Redesigning a nanobody against ribosomal protein bS6

The target is the small ribosomal subunit protein bS6 from Deferribacterales: MRVYETLFIVKPDLSQEDANKVFEQFKELIVKHNGKILHEEVWGKKTLAYKIQKFSEGYYFLINFEAEADFPKELERRFRLNESVIRFIVIKIDGKKFKLRNQPKKEETTPEEPKETVEEAKNEE

The starting binder is a nanobody: EVQLVESGGGLVQPGGSLRLSCAASRFSVSRALMYWVRQAPGKGLEWVSEITPISGLTKYPDSVKGRFTISRDNAKNTLYLQMNSLRPEDTAVYYCAAMLLPRLGDGSSVAKDYRGQGTLVTVSS

Structure prediction before any mutation:
């Protein structure tokens, strides 16, 4: 299992609801192929750096996921076949860096909860 | 900083061929959506090809399909555009470009597009 990141852009002439359905479809595809969703972002409709298929904007979606090494090629193939997806990128990322940057901070701040040494001092009265 | 440096432009006769190169620095071409855009005199930017990072899937608009071939050499960190059967309407400044995903942990939800300074291709008798 390797960690990957994908960003894909959906045609702007869909409703937000229909664009979200495309997003859910690809999340389901990842899970169906034994992948795991680690993080997801919905950026909304944004201006493109250049026109794609005459569109100047699109809906941006980002997913970080774990998957077997052969799955990203299938994901790219499925993106290319989906006519609602106008641009996509899939990259492999360093799983250690991803975990470090996305770990909860709460664990590091709790070690100083004092033990009740009074019980042990018992209390020998 | 990201740097893209194009080379290989020049004057060529109609029907001729030319190969453009783009040397990339400070990022790996295998981790970006690499693409070429061009700007003809008095016109806006026109996308002319792209190649995906993992599978190397390529895509072209009808205006150049069958004549232009994008490729990359990951070991040299270099992107290429082979242009065959050139026509006067292909005259333009050609830009190498990249879309990179945002760095996690910096608070940004923005994919960033980078573009070189361009190389001029003139197709004329």
């Amino acid at each position: 299992m390797r960690v990957y990141e994908t960003l894909f852009i959906v045609k702007p002439d869909l409703s937000q609801e229909d664009a979200n359905k495309v997003f859910e479809q690809f999340k389901e595809l990842i899970v169906k192929h034994n992948g795991k969703i680690l993080h997801e972002e919905v950026w909304g409709k944004k201006t493109l750096a250049y026109k794609i298929q005459k569109f100047s904007e699109g809906y941006y979606f980002l997913i970080n996921f774990e998957a077997e090494a052969d799955f990203p090629k299938e994901l790219e193939r499925r993106f290319r076949l989906n006519e609602s997806v106008i641009r996509f990128i899939v990259i492999k990322i360093d799983g250690k860096k991803f975990k470090l940057r996305n770990q909860p901070k709460k664990e590091e701040t709790t070690p100083e909860e004092p033990k009740e040494t009074v019980e042990e001092a018992k209390n020998e009265e | 900083e990201v740097q893209l440096v194009e080379s290989g432009g020049g004057l060529v006769q109609p029907g001729g061929s030319l190969r453009l190169s783009c040397a990339a620095s400070r990022f790996s071409v295998s981790r970006a959506l690499m693409y070429w855009v061009r700007q003809a005199p008095g016109k806006g930017l026109e996308w002319v090809s792209e190649i995906t990072p993992i599978s190397g899937l390529t895509k072209y608009p009808d205006s150049v399909k069958g004549r232009f071939t994008i490729s990359r050499d990951n070991a040299k960190n270099t992107l290429y555009l082979q242009m065959n059967s050139l026509r006067p309407e292909d005259t333009a400044v050609y830009y190498c470009a990249a879309m990179l995903l945002p760095r996690l942990g910096d608070g940004s939800s923005v994919a960033k597009d980078y573009r070189g300074q361009g190389t001029l291709v003139t197709v004329s008798s």

Residues are numbered sequentially along each chain, without an antibody numbering scheme. All structures and binding outcomes here are computed, not measured.

The site spans the target's sheet, a helix and a loop. The binder's second binding loop, CDR2, meets target Glu76 and Arg80 on the helix, while CDR1 lies along the target strand from Arg87 to Lys92. CDR3 covers the sheet around target Glu5, Leu7 and Trp43, and the framework rests against target Tyr50 in the loop. Each candidate is made from the best design so far, called the parent.

Against the parent, I54G/S55G/A111P is predicted to lose on binding. In CDR2, Ile54 sits against target Tyr4, Pro72, Val90 and Ile91, and Ser55 hydrogen-bonds to target Glu76. The two glycines give up nearly all of this and may loosen the loop. Pro111 in CDR3 fits more closely against the target's sheet, but apparently does not compensate.

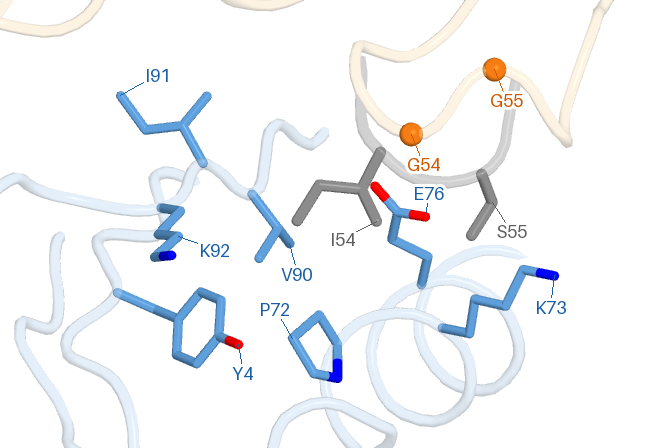
I54G and S55G near target Pro72, Glu76 and Val90, with old side chains in gray, new ones in orange and target residues in blue. Only one of the repeated predictions is pictured each time, with dashes for its possible hydrogen bonds; the text follows the consensus of the predictions, so the two can differ.

The R31N/S55R/A111I change is predicted to hurt binding badly. In CDR1, Asn31 lacks the hydrogen bond from Arg31 to the backbone of target Lys92. Binder Arg55 lies against target Lys73 and Glu76 without the serine's hydrogen bonds. These losses plausibly outweigh the packing that binder Ile111 adds on the sheet.

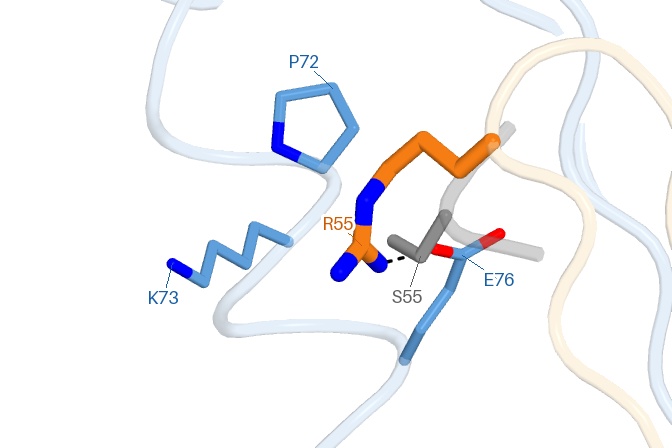
S55R beside target Pro72, Lys73 and Glu76.

E50G/S55T/L104Y seems to diminish predicted affinity sharply. In the parent, Glu50 of CDR2 grazes target Tyr50, Ser55 bonds to target Glu76, and Leu104 of CDR3 touches target Arg101. The candidate cannot be placed reliably on the target, so there are no new contacts to explain the loss.

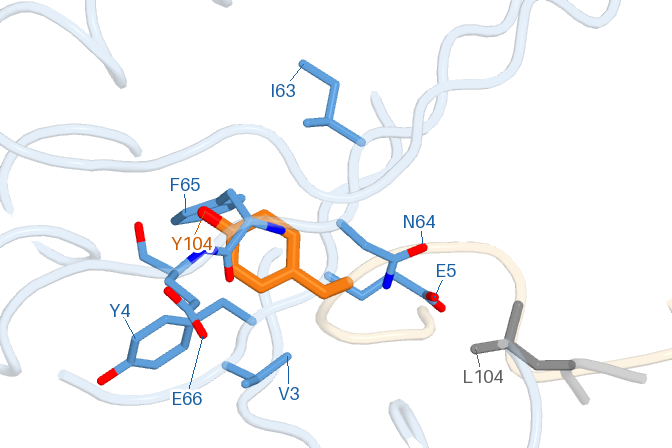
L104Y laid onto the parent's pose, near target Tyr4, Glu5 and Asn64.

With L101Y/L104I, both in CDR3, the modelled affinity falls. Binder Leu101 contacts target Glu5, Leu7, Ile89 and Ile91, whereas tyrosine keeps only the two isoleucines. Binder Ile104 makes no lasting contact, and the pose moves. The aromatic ring may be too bulky for this patch of sheet.

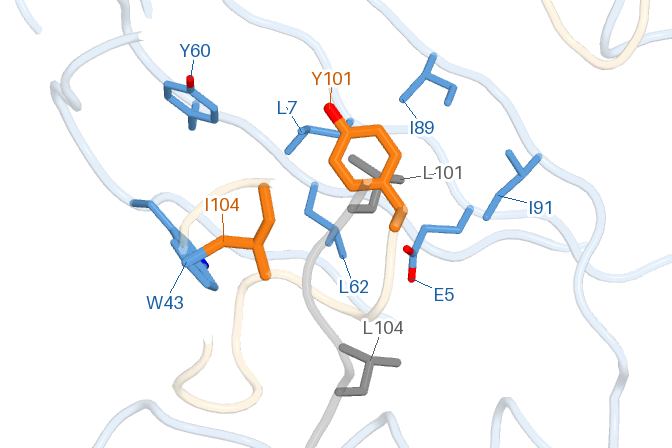
L101Y and L104I with target Glu5, Leu7, Ile89 and Ile91.

P53S/D106S/S109N is expected to win on binding against the parent. In CDR2, Pro53 rests on target Ile89 and Ile91; serine instead hydrogen-bonds to target Glu76 and the backbone of Val90. The binder shifts, and the backbone of its Ile54 also bonds to that glutamate. In CDR3, position 106 stays out of contact, while Asn109 keeps target Trp43 but loses a bond to target Glu41. The richer CDR2 network is the most plausible source of the gain. This candidate becomes the parent.

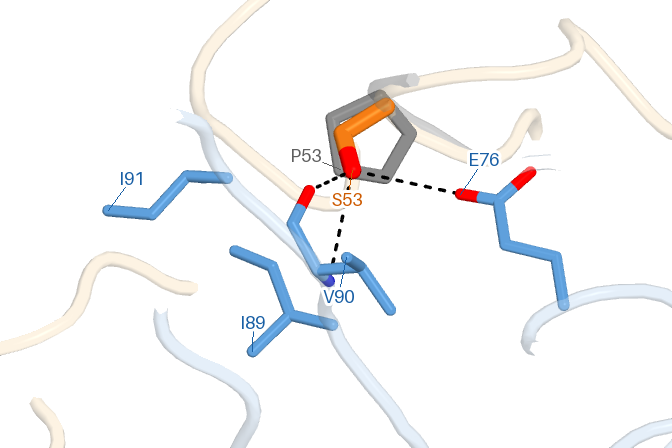
P53S among target Glu76, Ile89, Val90 and Ile91.

The R31K/L33M/S106T change is expected to hurt binding. Binder Lys31 retains the positive charge but loses the bond to the target Lys92 backbone, suggesting that arginine's reach and hydrogen-bonding geometry matter. Also in CDR1, Met33 only brushes target Arg87, where leucine fits closely. Binder position 106 remains free.

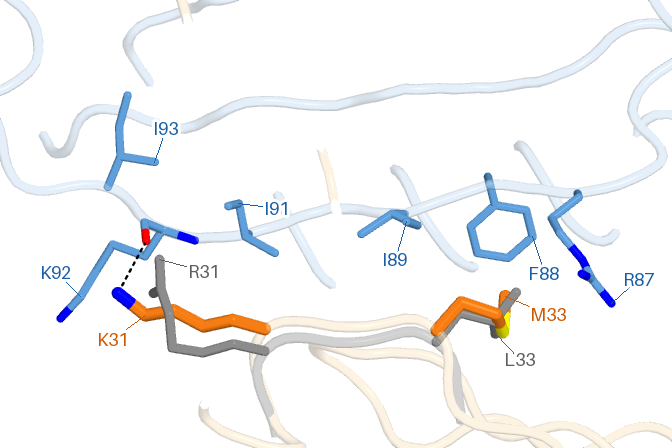
R31K and L33M along target Arg87, Ile89, Ile91 and Lys92.

L33Q/L57E appears to lower the computed affinity. Binder position 33 trades contact with target Arg87 for Ile89. In CDR2, Leu57 lies against target Glu76 and Arg80, but glutamate keeps only the arginine. Repulsion from target Glu76 is one possible cost, and a polar amide against an isoleucine is another.

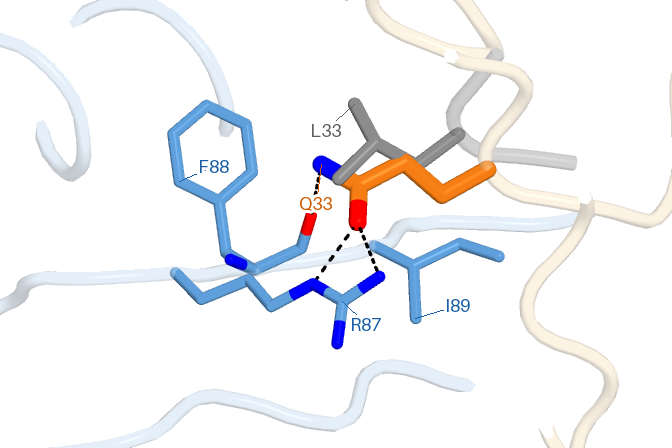
L33Q next to target Arg87, Phe88 and Ile89.

With I54A/D113I, predicted affinity drops. Binder Ala54 preserves the backbone bond to target Glu76 but no longer reaches target Pro72 or Lys73. In CDR3, Ile113 loses the aspartate's contact with target Ala49 and removes a negative charge near target Arg87. Either change could account for the decline.

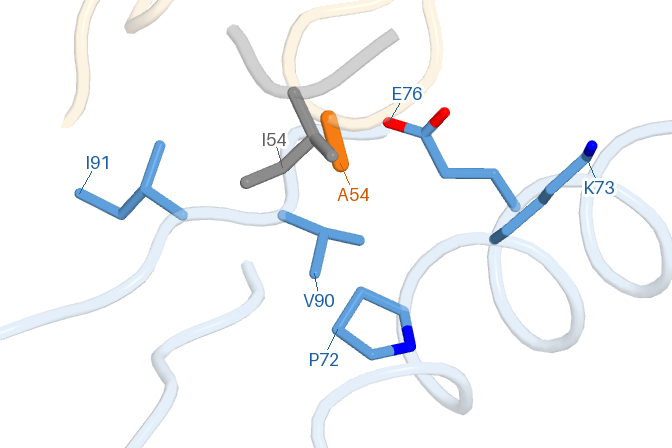
I54A facing target Pro72, Lys73, Glu76 and Val90.

Compared with the parent, R31T/S106T/G107T is predicted to lose on binding. Binder positions 106 and 107 in CDR3 have no stable contact before or after. Binder Thr31 loses the bond to target Lys92 and most of the contact with target Ile91, which again points to the value of the long arginine.

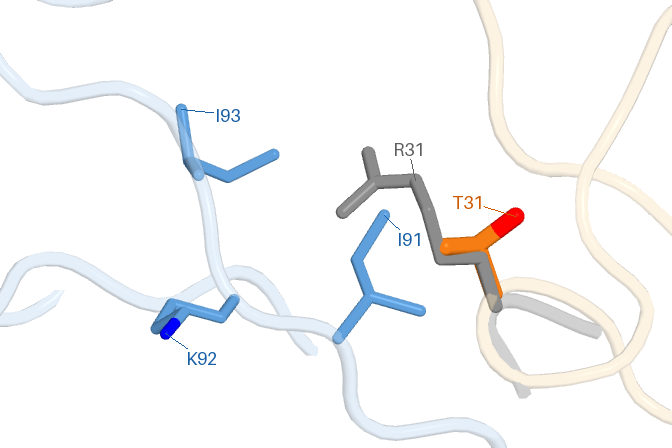
R31T near target Ile91, Lys92 and Ile93.

The G105A/V110L/D113N change, all in CDR3, is roughly neutral for predicted binding. Ala105 stays off the target, Leu110 skims target Trp43 as valine does, and Asn113 keeps target Ala49. As the pose adjusts, binder Arg103 gains a salt bridge to target Glu5, while packing on target Trp43, Ile91 and Ile93 thins. Gains and losses may cancel, and the parent is retained.

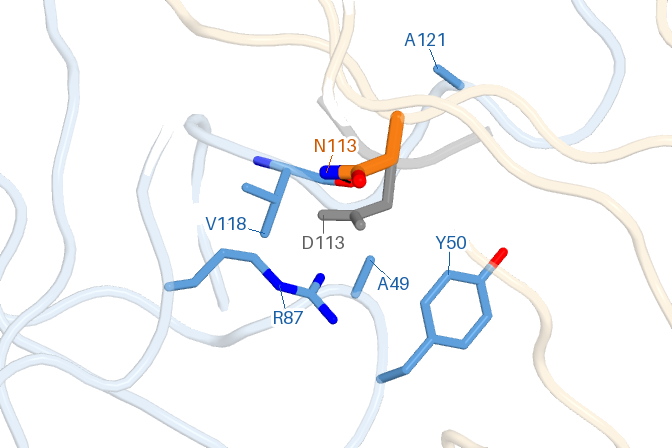
D113N with target Ala49, Tyr50 and Arg87.

T52S/S55G/G105E seems to leave modelled affinity intact. In CDR2, Ser52 bonds to target Glu76 and touches target Phe88, just as threonine does. Binder Gly55 loses the side-chain bond to that glutamate but keeps the backbone one, and Glu105 finds no partner. A new contact between binder Leu57 and target Arg77 may offset the loss. The parent stays.

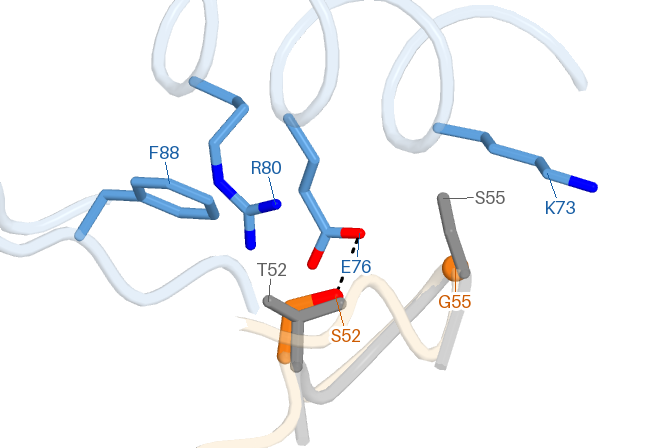
T52S and S55G around target Glu76, Arg80 and Phe88.

With S55G/N109S, the expected affinity falls. Binder Gly55 again keeps only its backbone bond to target Glu76, and Ser109 touches target Trp43 as asparagine does. Binder Ile54 exchanges target Lys73 for Ile91. Since Gly55 also appears in the preceding tie, the contacts do not clearly explain this loss.

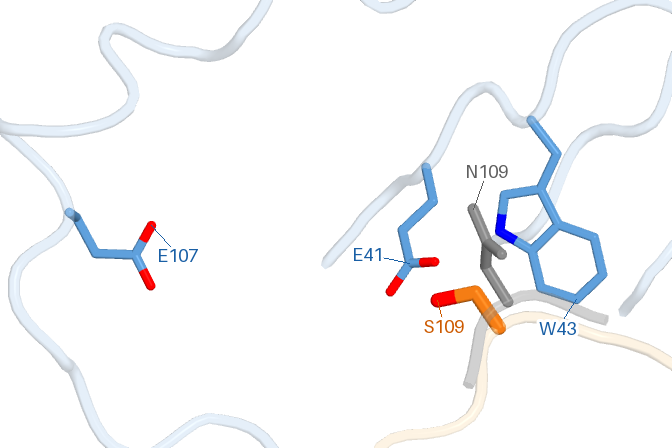
N109S beside target Glu41 and Trp43.

Against the parent, T52S/I54V is predicted to win on binding. Binder Ser52 preserves the threonine's contacts. Binder Val54 lets go of target Lys73 but still meets target Pro72, Glu76 and Val90, with its backbone bond intact. In the framework, Leu45 replaces Trp47 against target Tyr50. The contacts show no obvious cause, though two slightly smaller side chains may seat CDR2 more comfortably. Both changes are carried forward.

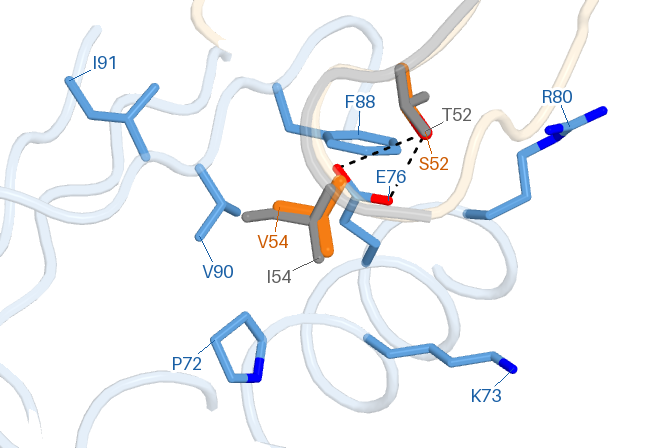
I54V and T52S with target Pro72, Glu76, Phe88 and Val90.

The L33W/V54F/L101H change hurts binding in the prediction. The binder's new rings touch more of the target, Trp33 adding target Phe88 and Ile89, and Phe54 adding target Tyr4. Binder His101 bonds to target Glu5 but leaves target Leu7 and Ile89. The pose moves, and binder Ser53 loses both its bonds to target Glu76, so the added bulk may pry apart the CDR2 network.

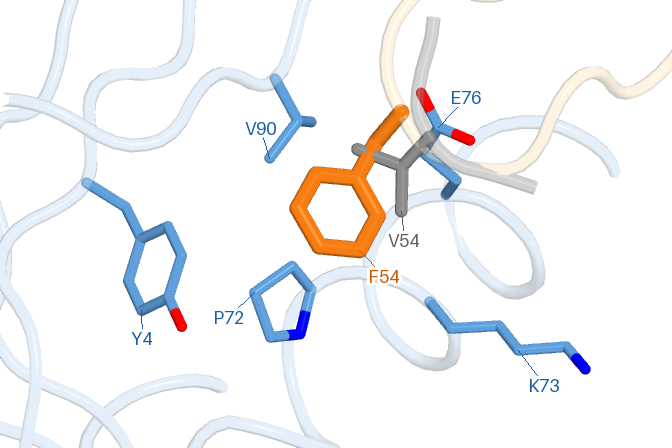
V54F among target Tyr4, Pro72, Glu76 and Val90.

S53R/S55K/L57R seems to reduce computed affinity greatly. No reliable pose emerges, so any explanation rests on the parent. Positive charges might look suited to target Glu76, but binder Ser53 and Ser55 already hold it through close hydrogen bonds. Long cationic side chains probably crowd that space and face repulsion from target Lys73, Arg77 and Arg80.

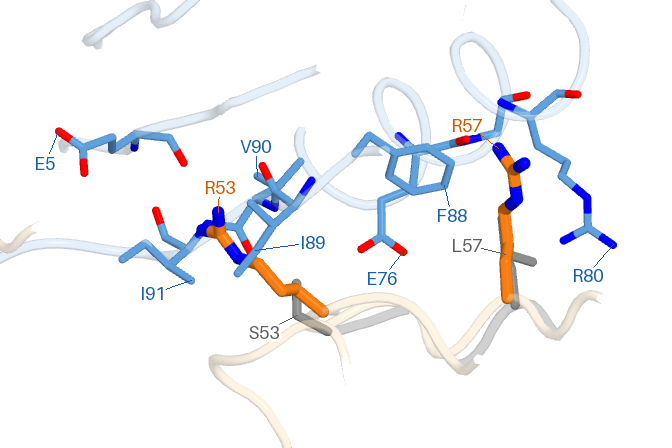
S53R and L57R laid onto the parent's pose, near target Glu76, Arg77, Arg80 and Val90.

With Y35W/V110F, predicted affinity declines. In CDR1, Trp35 contacts target Tyr50 and Arg87, as the tyrosine does. Binder Phe110 settles against target Trp43, which valine hardly reaches, and binder Met99 gains target Leu7. These contacts do not explain the loss, although tryptophan may fit its position less well.

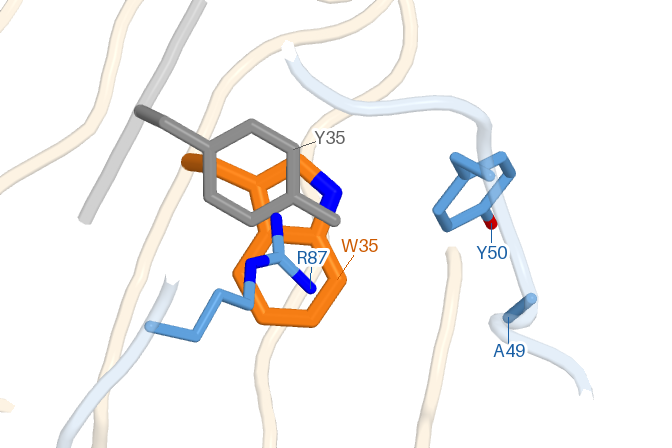
Y35W beside target Ala49, Tyr50 and Arg87.

L101T/L104G/V110F is expected to beat the parent on binding. Binder Thr101 adds a hydrogen bond to target Glu5 while staying against target Leu7 and Ile89. Binder Gly104 surrenders the leucine's contacts with target Ile93, Lys97, Phe98 and Arg101, but may let CDR3 settle differently: Pro102 now meets target Leu62, and the Arg103 backbone bonds to target Glu5. Binder Phe110 again lies on target Trp43, though the preceding loss shows that this contact does not guarantee a gain. All three changes pass into the new parent.

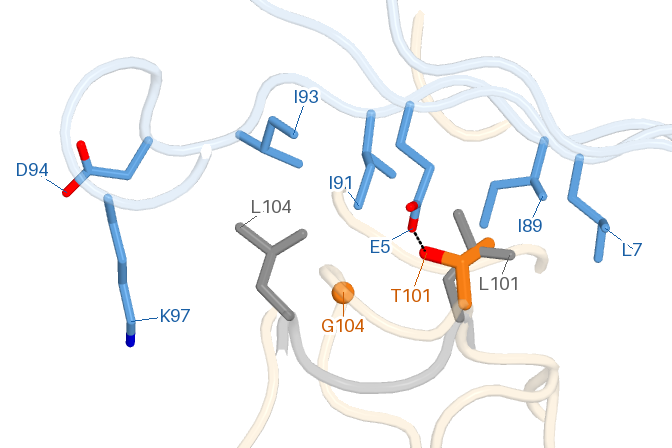
L101T and L104G with target Glu5, Leu7, Ile89 and Ile93.

The R31F/K59S/F110Y change is computed to weaken binding. Binder Phe31 cannot supply arginine's bond to target Lys92, and Tyr110 makes only glancing contact with target Trp43, perhaps because its hydroxyl displaces the ring. Position 59 in CDR2 is marginal with either side chain, so the other two changes are the likelier causes.

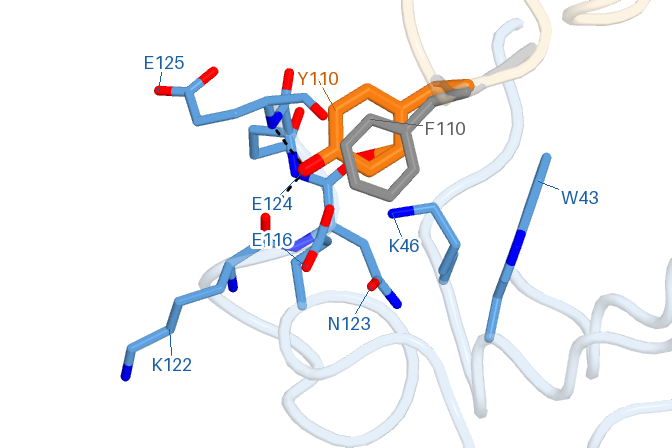
F110Y near target Trp43, Lys46, Glu116 and Asn123.

The best design carries T52S/P53S/I54V/L101T/L104G/D106S/S109N/V110F, has a confidently modelled interface, and is predicted to bind far better than the start: EVQLVESGGGLVQPGGSLRLSCAASRFSVSRALMYWVRQAPGKGLEWVSEISSVSGLTKYPDSVKGRFTISRDNAKNTLYLQMNSLRPEDTAVYYCAAMLTPRGGSGSNFAKDYRGQGTLVTVSS

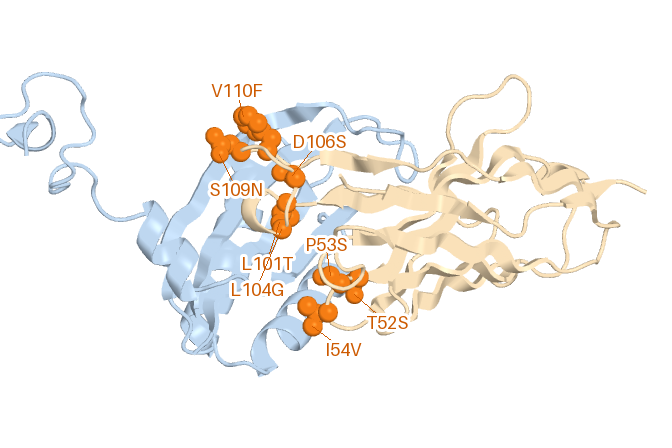
The final complex, with the target in pale blue, the binder in pale orange and side chains that differ from the start as orange spheres.

The predictions favor a compact CDR2 that surrounds target Glu76 with hydrogen bonds: serines at 52, 53 and 55, a modest branched side chain such as valine at 54, and leucine at 57. In CDR1 they favor Arg31, which reaches the backbone of target Lys92; every candidate replacing it fares worse. Binder Leu33 and Tyr35, with framework Val37 and Leu45, cover target Ile89, Arg87 and Tyr50, while binder Glu50 and Asp113 form salt bridges to that arginine.

In CDR3, the favored combination is a small polar Thr101 and a flexible Gly104, with Arg103 pairing with target Glu5 and Phe110 against target Trp43. Because the changes come in groups, these individual preferences remain inferences. The predictions argue against stripping binder position 54 to alanine or glycine, adding charged side chains at 53, 55 or 57, and placing larger rings at 33, 35, 54 or 101. They tend to reward a close, hydrogen-bonded fit over added bulk.